Q: The target is the metallothiol transferase FosB from Nocardia.

Target sequence: MYIRMRIAYFSEVAVTIVLNHTIVPAADRHAAATFFADLLGLAVGGQIGPFAPVRVNDDLTLDFDDRVTVVPGHYGFLVDADTFDALLRRLARQPEVDFGSGVEHGWDRAINQLAGGRGVYVRAPDGHSYEFFTAAP

Starting antibody Fv: VH: EVQLVQSGGGLVKPGGSLRLSCAASGITLSDSYMSWVRQAPGKGLEWVSVIFRSGYGNYADSVKGRFTISRDNSKNTLYLQMNSLRAEDTAVYYCAREGILSKSSERLDYWGQGTLVTVSS VL: DIQMTQSPSSLSASVGDRVTITCRASQSSGGEPNWYQQKPGKAPKLLIYATDKLESGVPSRFSGSGSETEFTLTISSLHPDDFATYYCQQTFLSSPLTFGQGTKVEIK

Modelled complex:
């Protein structure tokens, strides 16, 4: 049994509750971490106990874990316009990566414009849905 | 210190094959995107292929189906297998590392020394 | 297809001159161009990334600017080491790692 301890920086944050980390089930934790990190141009951290971590921002780490059964989940991220533009360029370069305007639209390689912003759903190899948007729904 | 040392060029007849190599030190190739960029004599730069950290490759239309990018992680070496070569493939071929920063990806920050490929009868 | 067009194709200049090279994209990408220097017989070298950010070790006489479809590389005071060919580069959705045709800077 592993005990994961994190030291978080609690600088002048406007909110009192922050999701600091969560486990993302994976068939292969390093492959899954690399897939996610590549979407956003993030580094894959060194292994911490049973995890392949990806630090998403100053507050959030995703811990990819291949010791658990994978049940597809959904993870939504608010990103700025420059990050969204870079994401689109990365997706366009990788024809093997499924993405689309909504899960029900069959991974149509298009974006949506919900809530006055831009949005996209990306299908992970493990079946997870990663959603990225510039305006929160 | 990052170094990309290239080999494998030469003269080949049309329809022939060559494999270019790019041996890396100071970086781990499996942690990077790597590209091949070519330059025909007296001409500008043309992107040829990229390999992603996943190991999946993508190609310019002009070489798709004829060229295959790959890497051997145990040797920290990038390859470009070039088949069905044509005269218009004559160029200096460079391997280059692509930066993966969130907002500044697609920049080529380290380059190999270049390898000349000549396709001629 | 999407093109990046550099202006001028070549120029002659003297040491100490201010040199400005323009790169125009055929459409806006929202992207941020990179600039490379290439000397004869050598691999290209990254100078500027993300429009205006200096790569480590690049002298401060190099600068970049621009937005939308027009971007510039400026050498504030030309040095002997700066006689080279310069390329802009940007990635578009349908055309990744697209280079301009190059601008040759020659000694006058």
């Amino acid at each position: 049994m592993y005990i994961r301890m994190r030291i978080a920086y609690f600088s002048e944050v406007a909110v009192t509750i922050v999701l600091n980390h969560t486990i993302v089930p994976a068939a292969d934790r390093h492959a899954a971490a690399t897939f996610f990190a590549d979407l956003l141009g993030l580094a894959v951290g060194g292994q911490i106990g049973p995890f392949a971590p990806v630090r998403v921002n100053d507050d959030l780490t995703l811990d990819f874990d291949d010791r658990v059964t994978v049940v597809p989940g959904h993870y939504g991220f608010l990103v700025d316009a420059d990050t969204f533009d870079a994401l689109l360029r990365r997706l366009a370069r990788q024809p093997e990566v499924d993405f689309g305007s909504g899960v029900e639209h069959g991974w149509d390689r298009a974006i949506n414009q919900l809530a006055g912003g831009r949005g996209v759903y990306v299908r992970a190899p493990d079946g997870h849905s990663y959603e990225f948007f510039t305006a929160a729904p | 210190e990052v170094q990309l040392v290239q080999s494998g060029g030469g003269l080949v007849k049309p329809g022939g094959s060559l494999r270019l190599s790019c041996a890396a030190s100071g970086i781990t190739l499996s942690d990077s995107y790597m590209s091949w960029v070519r330059q025909a004599p007296g001409k500008g730069l043309e992107w040829v292929s990229v390999i992603f950290r996943s190991g999946y490759g993508n190609y310019a239309d002009s070489v798709k189906g004829r060229f295959t990018i790959s890497r051997d992680n145990s040797k920290n070496t990038l390859y470009l297998q070039m088949n069905s070569l044509r005269a218009e493939d004559t160029a200096v071929y460079y391997c280059a590392r692509e930066g993966i920063l969130s907002k500044s990806s697609e920049r080529l920050d380290y380059w190999g020394q270049g390898t000349l490929v000549t396709v001629s009868s | 297809d999407i093109q990046m067009t550099q202006s001028p194709s070549s120029l002659s200049a003297s040491v100490g001159d201010r040199v400005t090279i323009t790169c125009r994209a055929s459409q806006s990408s929202g992207g941020e161009p990179n600039w490379y220097q290439q000397k004869p017989g050598k691999a290209p070298k990254l100078l500027i990334y993300a429009t205006d950010k200096l790569e480590s070790g690049v002298p401060s006489r190099f600068s970049g600017s621009g937005s939308e479809t027009e971007f510039t590389l400026t050498i504030s005071s030309l040095h002997p080491d700066d006689f080279a060919t310069y390329y802009c580069q940007q990635t578009f959705l349908s055309s990744p790692l697209t280079f301009g045709q190059g601008t040759k800077v020659e000694i006058k």

All structures and binding effects here are predictions from modelled interfaces, not measurements.

Does HC Phe52Leu with HC Tyr56Phe make the antibody stick better? Each chain is numbered sequentially, and residues without HC or LC are the target's.

A: No, predicted binding is far worse than for the reference, the starting design. In CDR-H2, HC Phe52 rests against Arg93 and Gln94, and HC Tyr56 against Glu96. The variant has no reliable pose, so its contacts are unknown. Losing either the flat ring or the hydroxyl could be responsible.

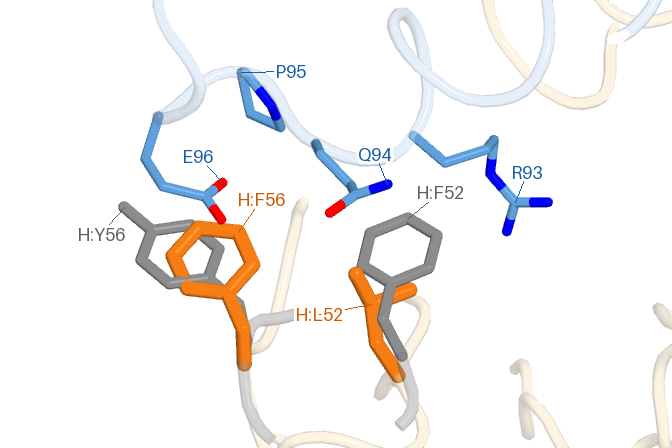
HC Phe52Leu and Tyr56Phe near Arg93, Gln94 and Glu96, with old side chains gray, new ones orange and target residues blue. Only one of the repeated predictions is pictured each time, with dashes for its possible hydrogen bonds; the description keeps to bonds found in a majority of the models.

Q: Would HC Phe52Ile with HC Ser54Asn outcompete the reference?

A: No, it is predicted to lose by a wide margin, with no trustworthy placement. HC Ser54 only grazes Thr34 and Asp38, whereas HC Phe52 lies against Arg93 and Gln94. A branched aliphatic side chain may be a poor substitute for that ring, though the asparagine could also interfere.

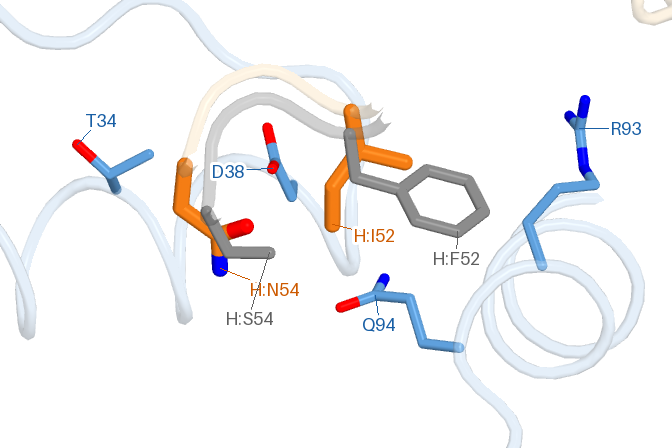
HC Phe52Ile and Ser54Asn with Thr34, Asp38, Arg93 and Gln94.

Q: What would you expect HC Lys103Ser with HC Leu108Phe to do to binding?

A: Probably weaken it. In CDR-H3, HC Lys103 forms a salt bridge with Asp80 and leans on Asp82, while serine only brushes Asp82, Ala86, Arg89 and Arg90. HC position 108 makes no lasting target contact either way. The lost bridge may matter, or the phenylalanine may disturb the loop's base.

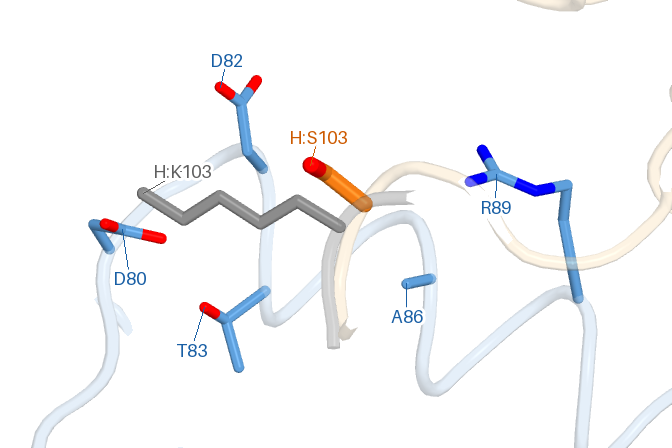
HC Lys103Ser with Asp80, Asp82, Ala86 and Arg89.

Q: Does HC Glu98Gly with HC Leu101Ile improve binding?

A: No, the prediction is much worse, and the pose is uncertain. Glycine cannot keep the salt bridge from HC Glu98 to Arg93, and it may loosen CDR-H3. HC Leu101 hydrogen-bonds to Arg90 through its backbone, which isoleucine could in principle still do, so I suspect the missing acid more.

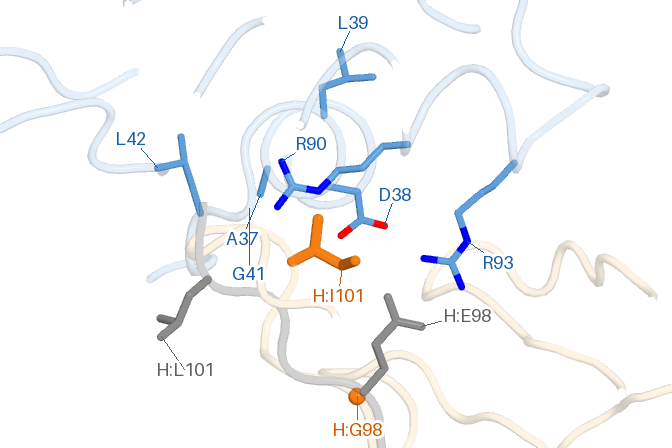
HC Glu98Gly and Leu101Ile, overlaid on the reference pose, with Asp38, Leu42, Arg90 and Arg93.

Q: Would HC Tyr33Ile with HC Arg53His beat the reference?

A: No, it would plausibly lose heavily, and it finds no dependable pose. HC Tyr33, in CDR-H1, sits against Asp38 and hydrogen-bonds to its backbone. HC Arg53 lies along Thr34 and Asp38, pairs with that aspartate's charge and bonds to the Leu42 backbone. Changing both may leave this helix without a grip.

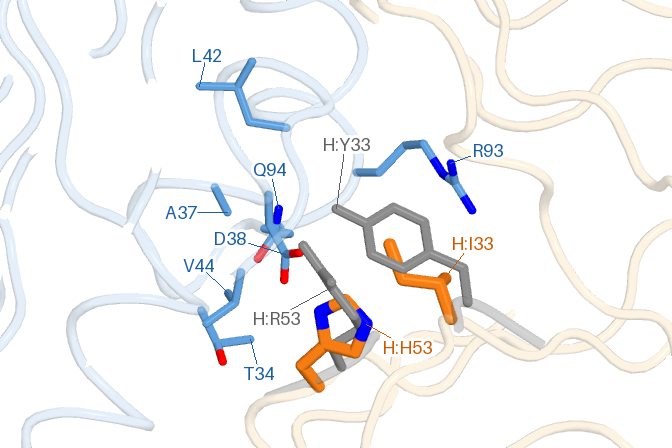
HC Tyr33Ile and Arg53His with Thr34, Asp38 and Leu42.

Q: What effect do you expect from HC Tyr33Ser with HC Asn58Asp?

A: Probably much weaker binding, with no settled placement. Serine keeps a hydroxyl but lacks the reach and surface that HC Tyr33 offers Asp38. In CDR-H2, HC Asn58 hydrogen-bonds to the Arg93 backbone; if it acts as the donor, aspartate could not take over.

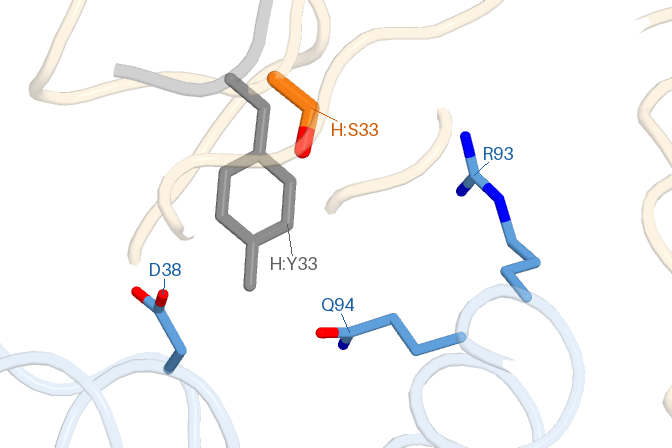
HC Tyr33Ser with Asp38, Arg93 and Gln94.

Q: Does HC Tyr56Trp with HC Asn58Tyr tighten the hold?

A: No, predicted binding falls sharply, and no convincing pose emerges. HC Tyr56 lies on Glu96, and HC Asn58 bonds to the Arg93 backbone where the helix gives way to a loop. Two larger side chains may crowd that turn and cost the hydrogen bond.

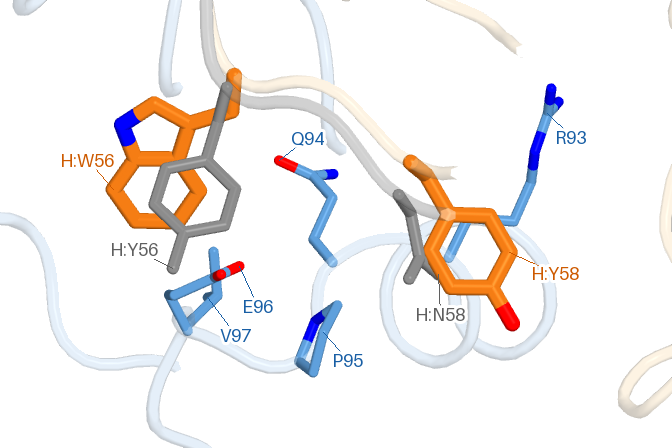
HC Tyr56Trp and Asn58Tyr with Arg93, Gln94, Pro95 and Glu96.

Q: Would HC Arg53Glu with HC Ser102Gly outcompete the reference?

A: No, it is expected to trail far behind, with its placement unresolved. Glutamate replaces the salt bridge partner of Asp38 with a like charge, which probably repels. Glycine also removes the side chain of HC Ser102, a residue that hydrogen-bonds to Arg90 and the Leu40 backbone.

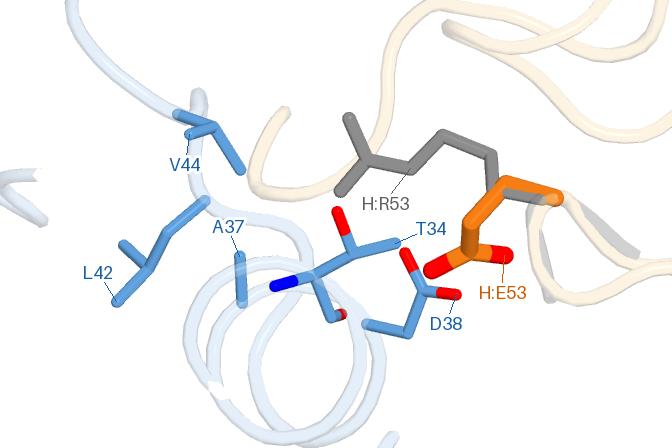
HC Arg53Glu, overlaid on the reference pose, with Thr34, Asp38 and Leu42.

Q: What should HC Tyr33Ser with LC Leu93Lys do to binding strength?

A: Probably reduce it greatly; the model cannot place the variant reliably. The ring against Asp38 is gone again. LC Leu93, in CDR-L3, covers the hydrophobic Leu88 and Ala92, and a lysine would bring positive charge to an arginine-rich helix. Either change could be enough.

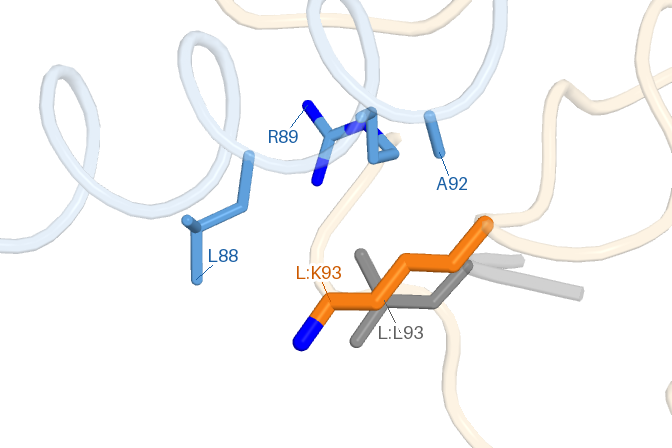
LC Leu93Lys with Leu88, Arg89 and Ala92.

Q: Does HC Tyr33Trp with HC Leu101Lys make the antibody stick better?

A: Yes, predicted binding improves greatly, and this becomes the reference. Where tyrosine engaged only Asp38, HC Trp33 hydrogen-bonds to Asp38 and nestles against it, Arg90, Arg93 and Gln94. The broad indole seems well suited to spanning both helices, since its NH can donate to an acid and its face can lie against arginines.

HC Lys101 keeps the backbone bond to Arg90, while HC Glu106 trades its salt bridge with Arg89 for bridges with Arg90 and Arg93. The contacts point toward tryptophan, but neither mutation is tested alone.

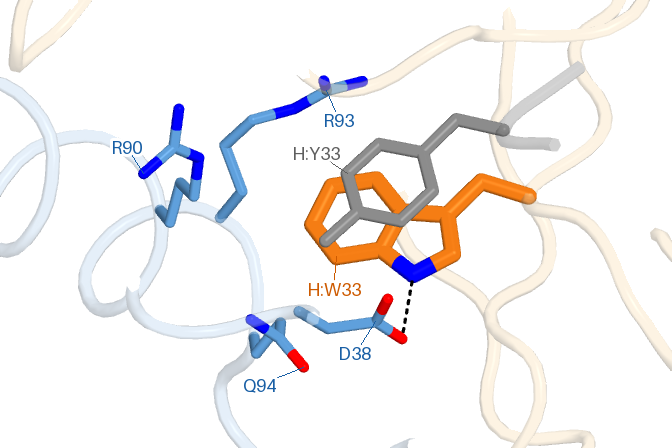
HC Tyr33Trp with Asp38, Arg90, Arg93 and Gln94.

Q: Would HC Phe52Ser with HC Glu98Ile outcompete this new reference?

A: No, it would plausibly lose by a long way, and it has no credible pose. Arg93 is deprived of both the ring of HC Phe52 and the countercharge of HC Glu98. HC Trp33 apparently cannot make up for that.

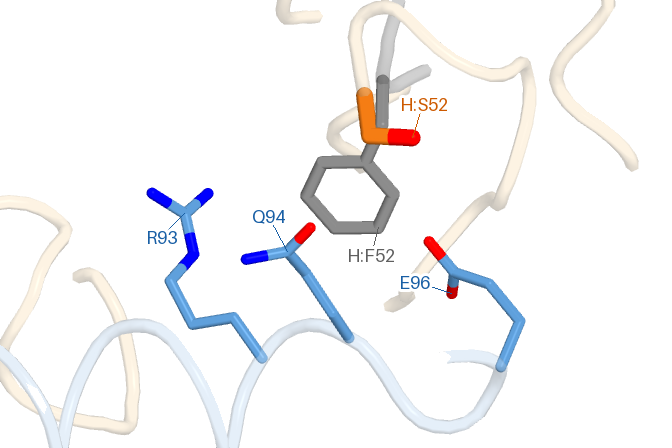
HC Phe52Ser, overlaid on the reference pose, with Arg93, Gln94 and Glu96.

Q: What do you expect from HC Glu98Ile with HC Lys103Glu?

A: Probably far weaker binding, again without a firm placement. Isoleucine gives up the salt bridge to Arg93, and glutamate turns the HC Lys103 attraction to Asp80 into likely repulsion. Each variant lacking HC Glu98 has fared badly, though always with a second mutation.

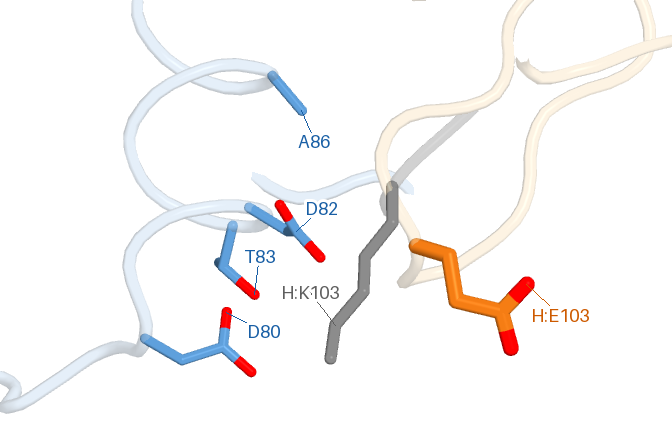
HC Lys103Glu with Asp80, Asp82, Thr83 and Ala86.

Q: Does HC Trp33Asp with HC Ser54Gly improve binding?

A: No, it is predicted to bind worse, and the pose shifts. HC Asp33 gains a salt bridge with Arg90, and HC Gly54 bonds to Asp38 through its backbone, where serine just skimmed Glu96. HC Phe52 now meets Asp38 and Arg90, and HC Val50 meets Arg93.

However, the indole's packing disappears, HC Arg53 loses Thr34 and its Asp38 bridge, and HC Ile100 leaves Gly41. The new contacts seem not to repay those losses.

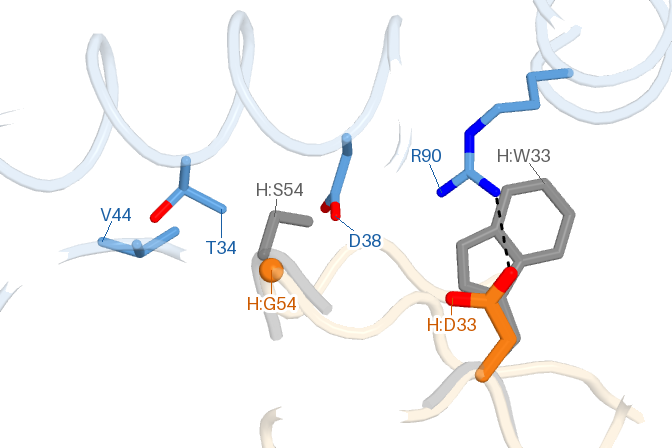
HC Trp33Asp and Ser54Gly, with the old binder overlaid on the new pose, near Thr34, Asp38 and Arg90.

Q: Would HC Arg53Ser with HC Ser102Pro beat the reference?

A: Yes, plausibly it would, and it becomes the reference. HC Ser53 hydrogen-bonds to Asp38, replacing arginine's salt bridge and its packing on Thr34 and Asp38. HC position 102, already in only light contact, now just grazes Gly41 and Arg90. HC Glu106 loses its Arg93 bridge.

These contacts do not explain the gain. Proline may stiffen CDR-H3, or a compact serine may fit better alongside HC Trp33.

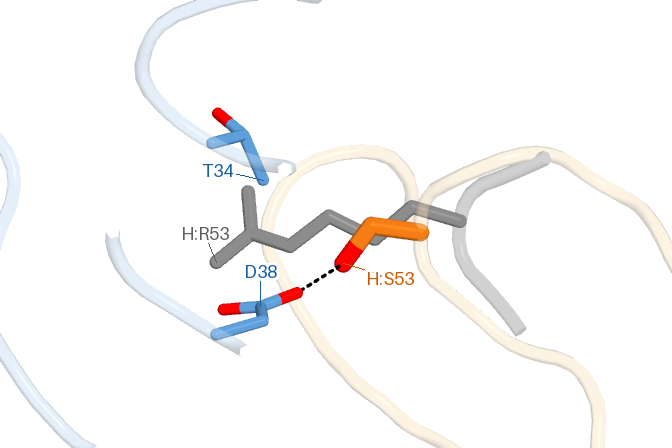
HC Arg53Ser with Thr34 and Asp38.

Q: What would HC Lys103Ser with LC Gly31Ser do to binding?

A: Probably strengthen it, so both are carried into the reference. HC Ser103 gives up the Asp80 bridge and only brushes Leu40, Gly41, Ala86, Arg89 and Arg90. In CDR-L1, LC Ser31 settles against Arg89, which glycine hardly reached. HC Glu106 loses its Arg90 bridge, but LC Glu32 no longer sits near the like charge of Asp82.

The added packing and relieved repulsion may outweigh the lost bridges. HC Lys103Ser was also in the weaker round 3 variant, so its effect may depend on context, or its partners may decide both results.

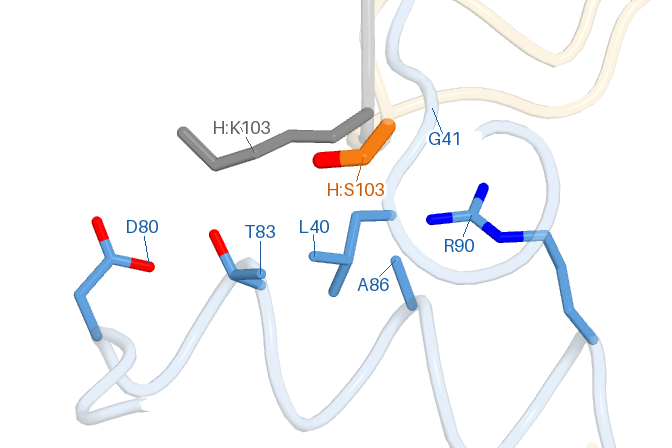
HC Lys103Ser with Leu40, Gly41, Asp80, Ala86 and Arg90.

Q: Does LC Thr91Ser with LC Pro96Ser make the antibody stick better?

A: No, predicted binding is worse, and the reference stands. LC position 91 stays at the fringe of Arg89, but LC Ser96 scarcely reaches Arg93, which proline lay against. LC Gly30 gains a backbone bond to Arg89 and LC Leu97 meets Arg93, evidently without compensating. The proline may provide both surface and shape in CDR-L3.

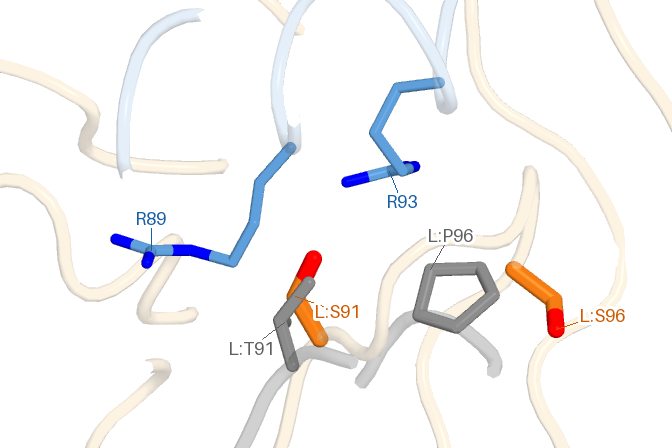
LC Thr91Ser and Pro96Ser with Arg89 and Arg93.

Q: Which design is best overall?

A: The round 15 design, carrying HC Tyr33Trp, Arg53Ser, Leu101Lys, Ser102Pro and Lys103Ser, plus LC Gly31Ser. It is predicted to bind far better than the start, with a confidently modelled interface.

Its sequence: VH: EVQLVQSGGGLVKPGGSLRLSCAASGITLSDSWMSWVRQAPGKGLEWVSVIFSSGYGNYADSVKGRFTISRDNSKNTLYLQMNSLRAEDTAVYYCAREGIKPSSSERLDYWGQGTLVTVSS VL: DIQMTQSPSSLSASVGDRVTITCRASQSSGSEPNWYQQKPGKAPKLLIYATDKLESGVPSRFSGSGSETEFTLTISSLHPDDFATYYCQQTFLSSPLTFGQGTKVEIK

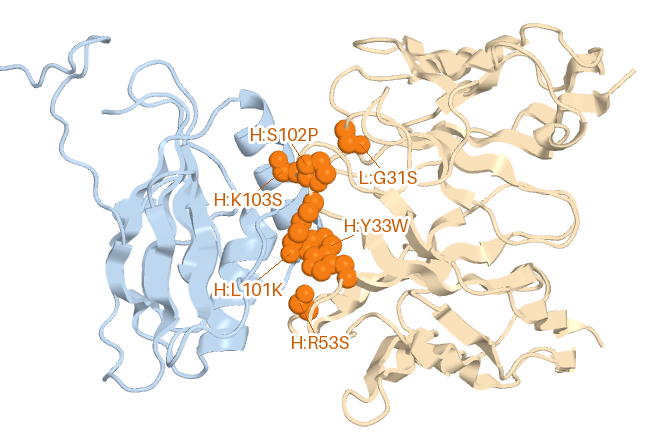
The whole final complex, with the target pale blue, the binder pale orange and side chains that differ from the start as orange spheres.

Q: What does this target want from a binder?

A: The predictions favor a large aromatic, best of all tryptophan, at HC 33, linking Asp38 to Arg90, Arg93 and Gln94. Around Arg93 they favor an acid at HC 98, rings at HC Phe52 and LC Pro96, and an amide at HC Asn58 for the backbone, with HC Tyr56 on Glu96 nearby.

In the final model, Arg89 takes a salt bridge from HC Glu106 and packing from LC Ser31 and LC Leu93, which also covers Leu88. Across the site, Asp38 receives a hydrogen bond from the small HC Ser53 and packing from HC Ile100. HC Lys101 lies along Gly41 and Leu42, bonding to the latter's backbone, and HC Asp31 bonds to His30.

The predictions argue against smaller side chains at HC 33 or 52, losing HC Glu98 or LC Pro96, enlarging HC 56 and 58 together, and placing acids beside Asp38 or Asp80. The original salt bridges to those two aspartates appear dispensable. Since every round pairs two mutations, these preferences for individual positions remain inferences.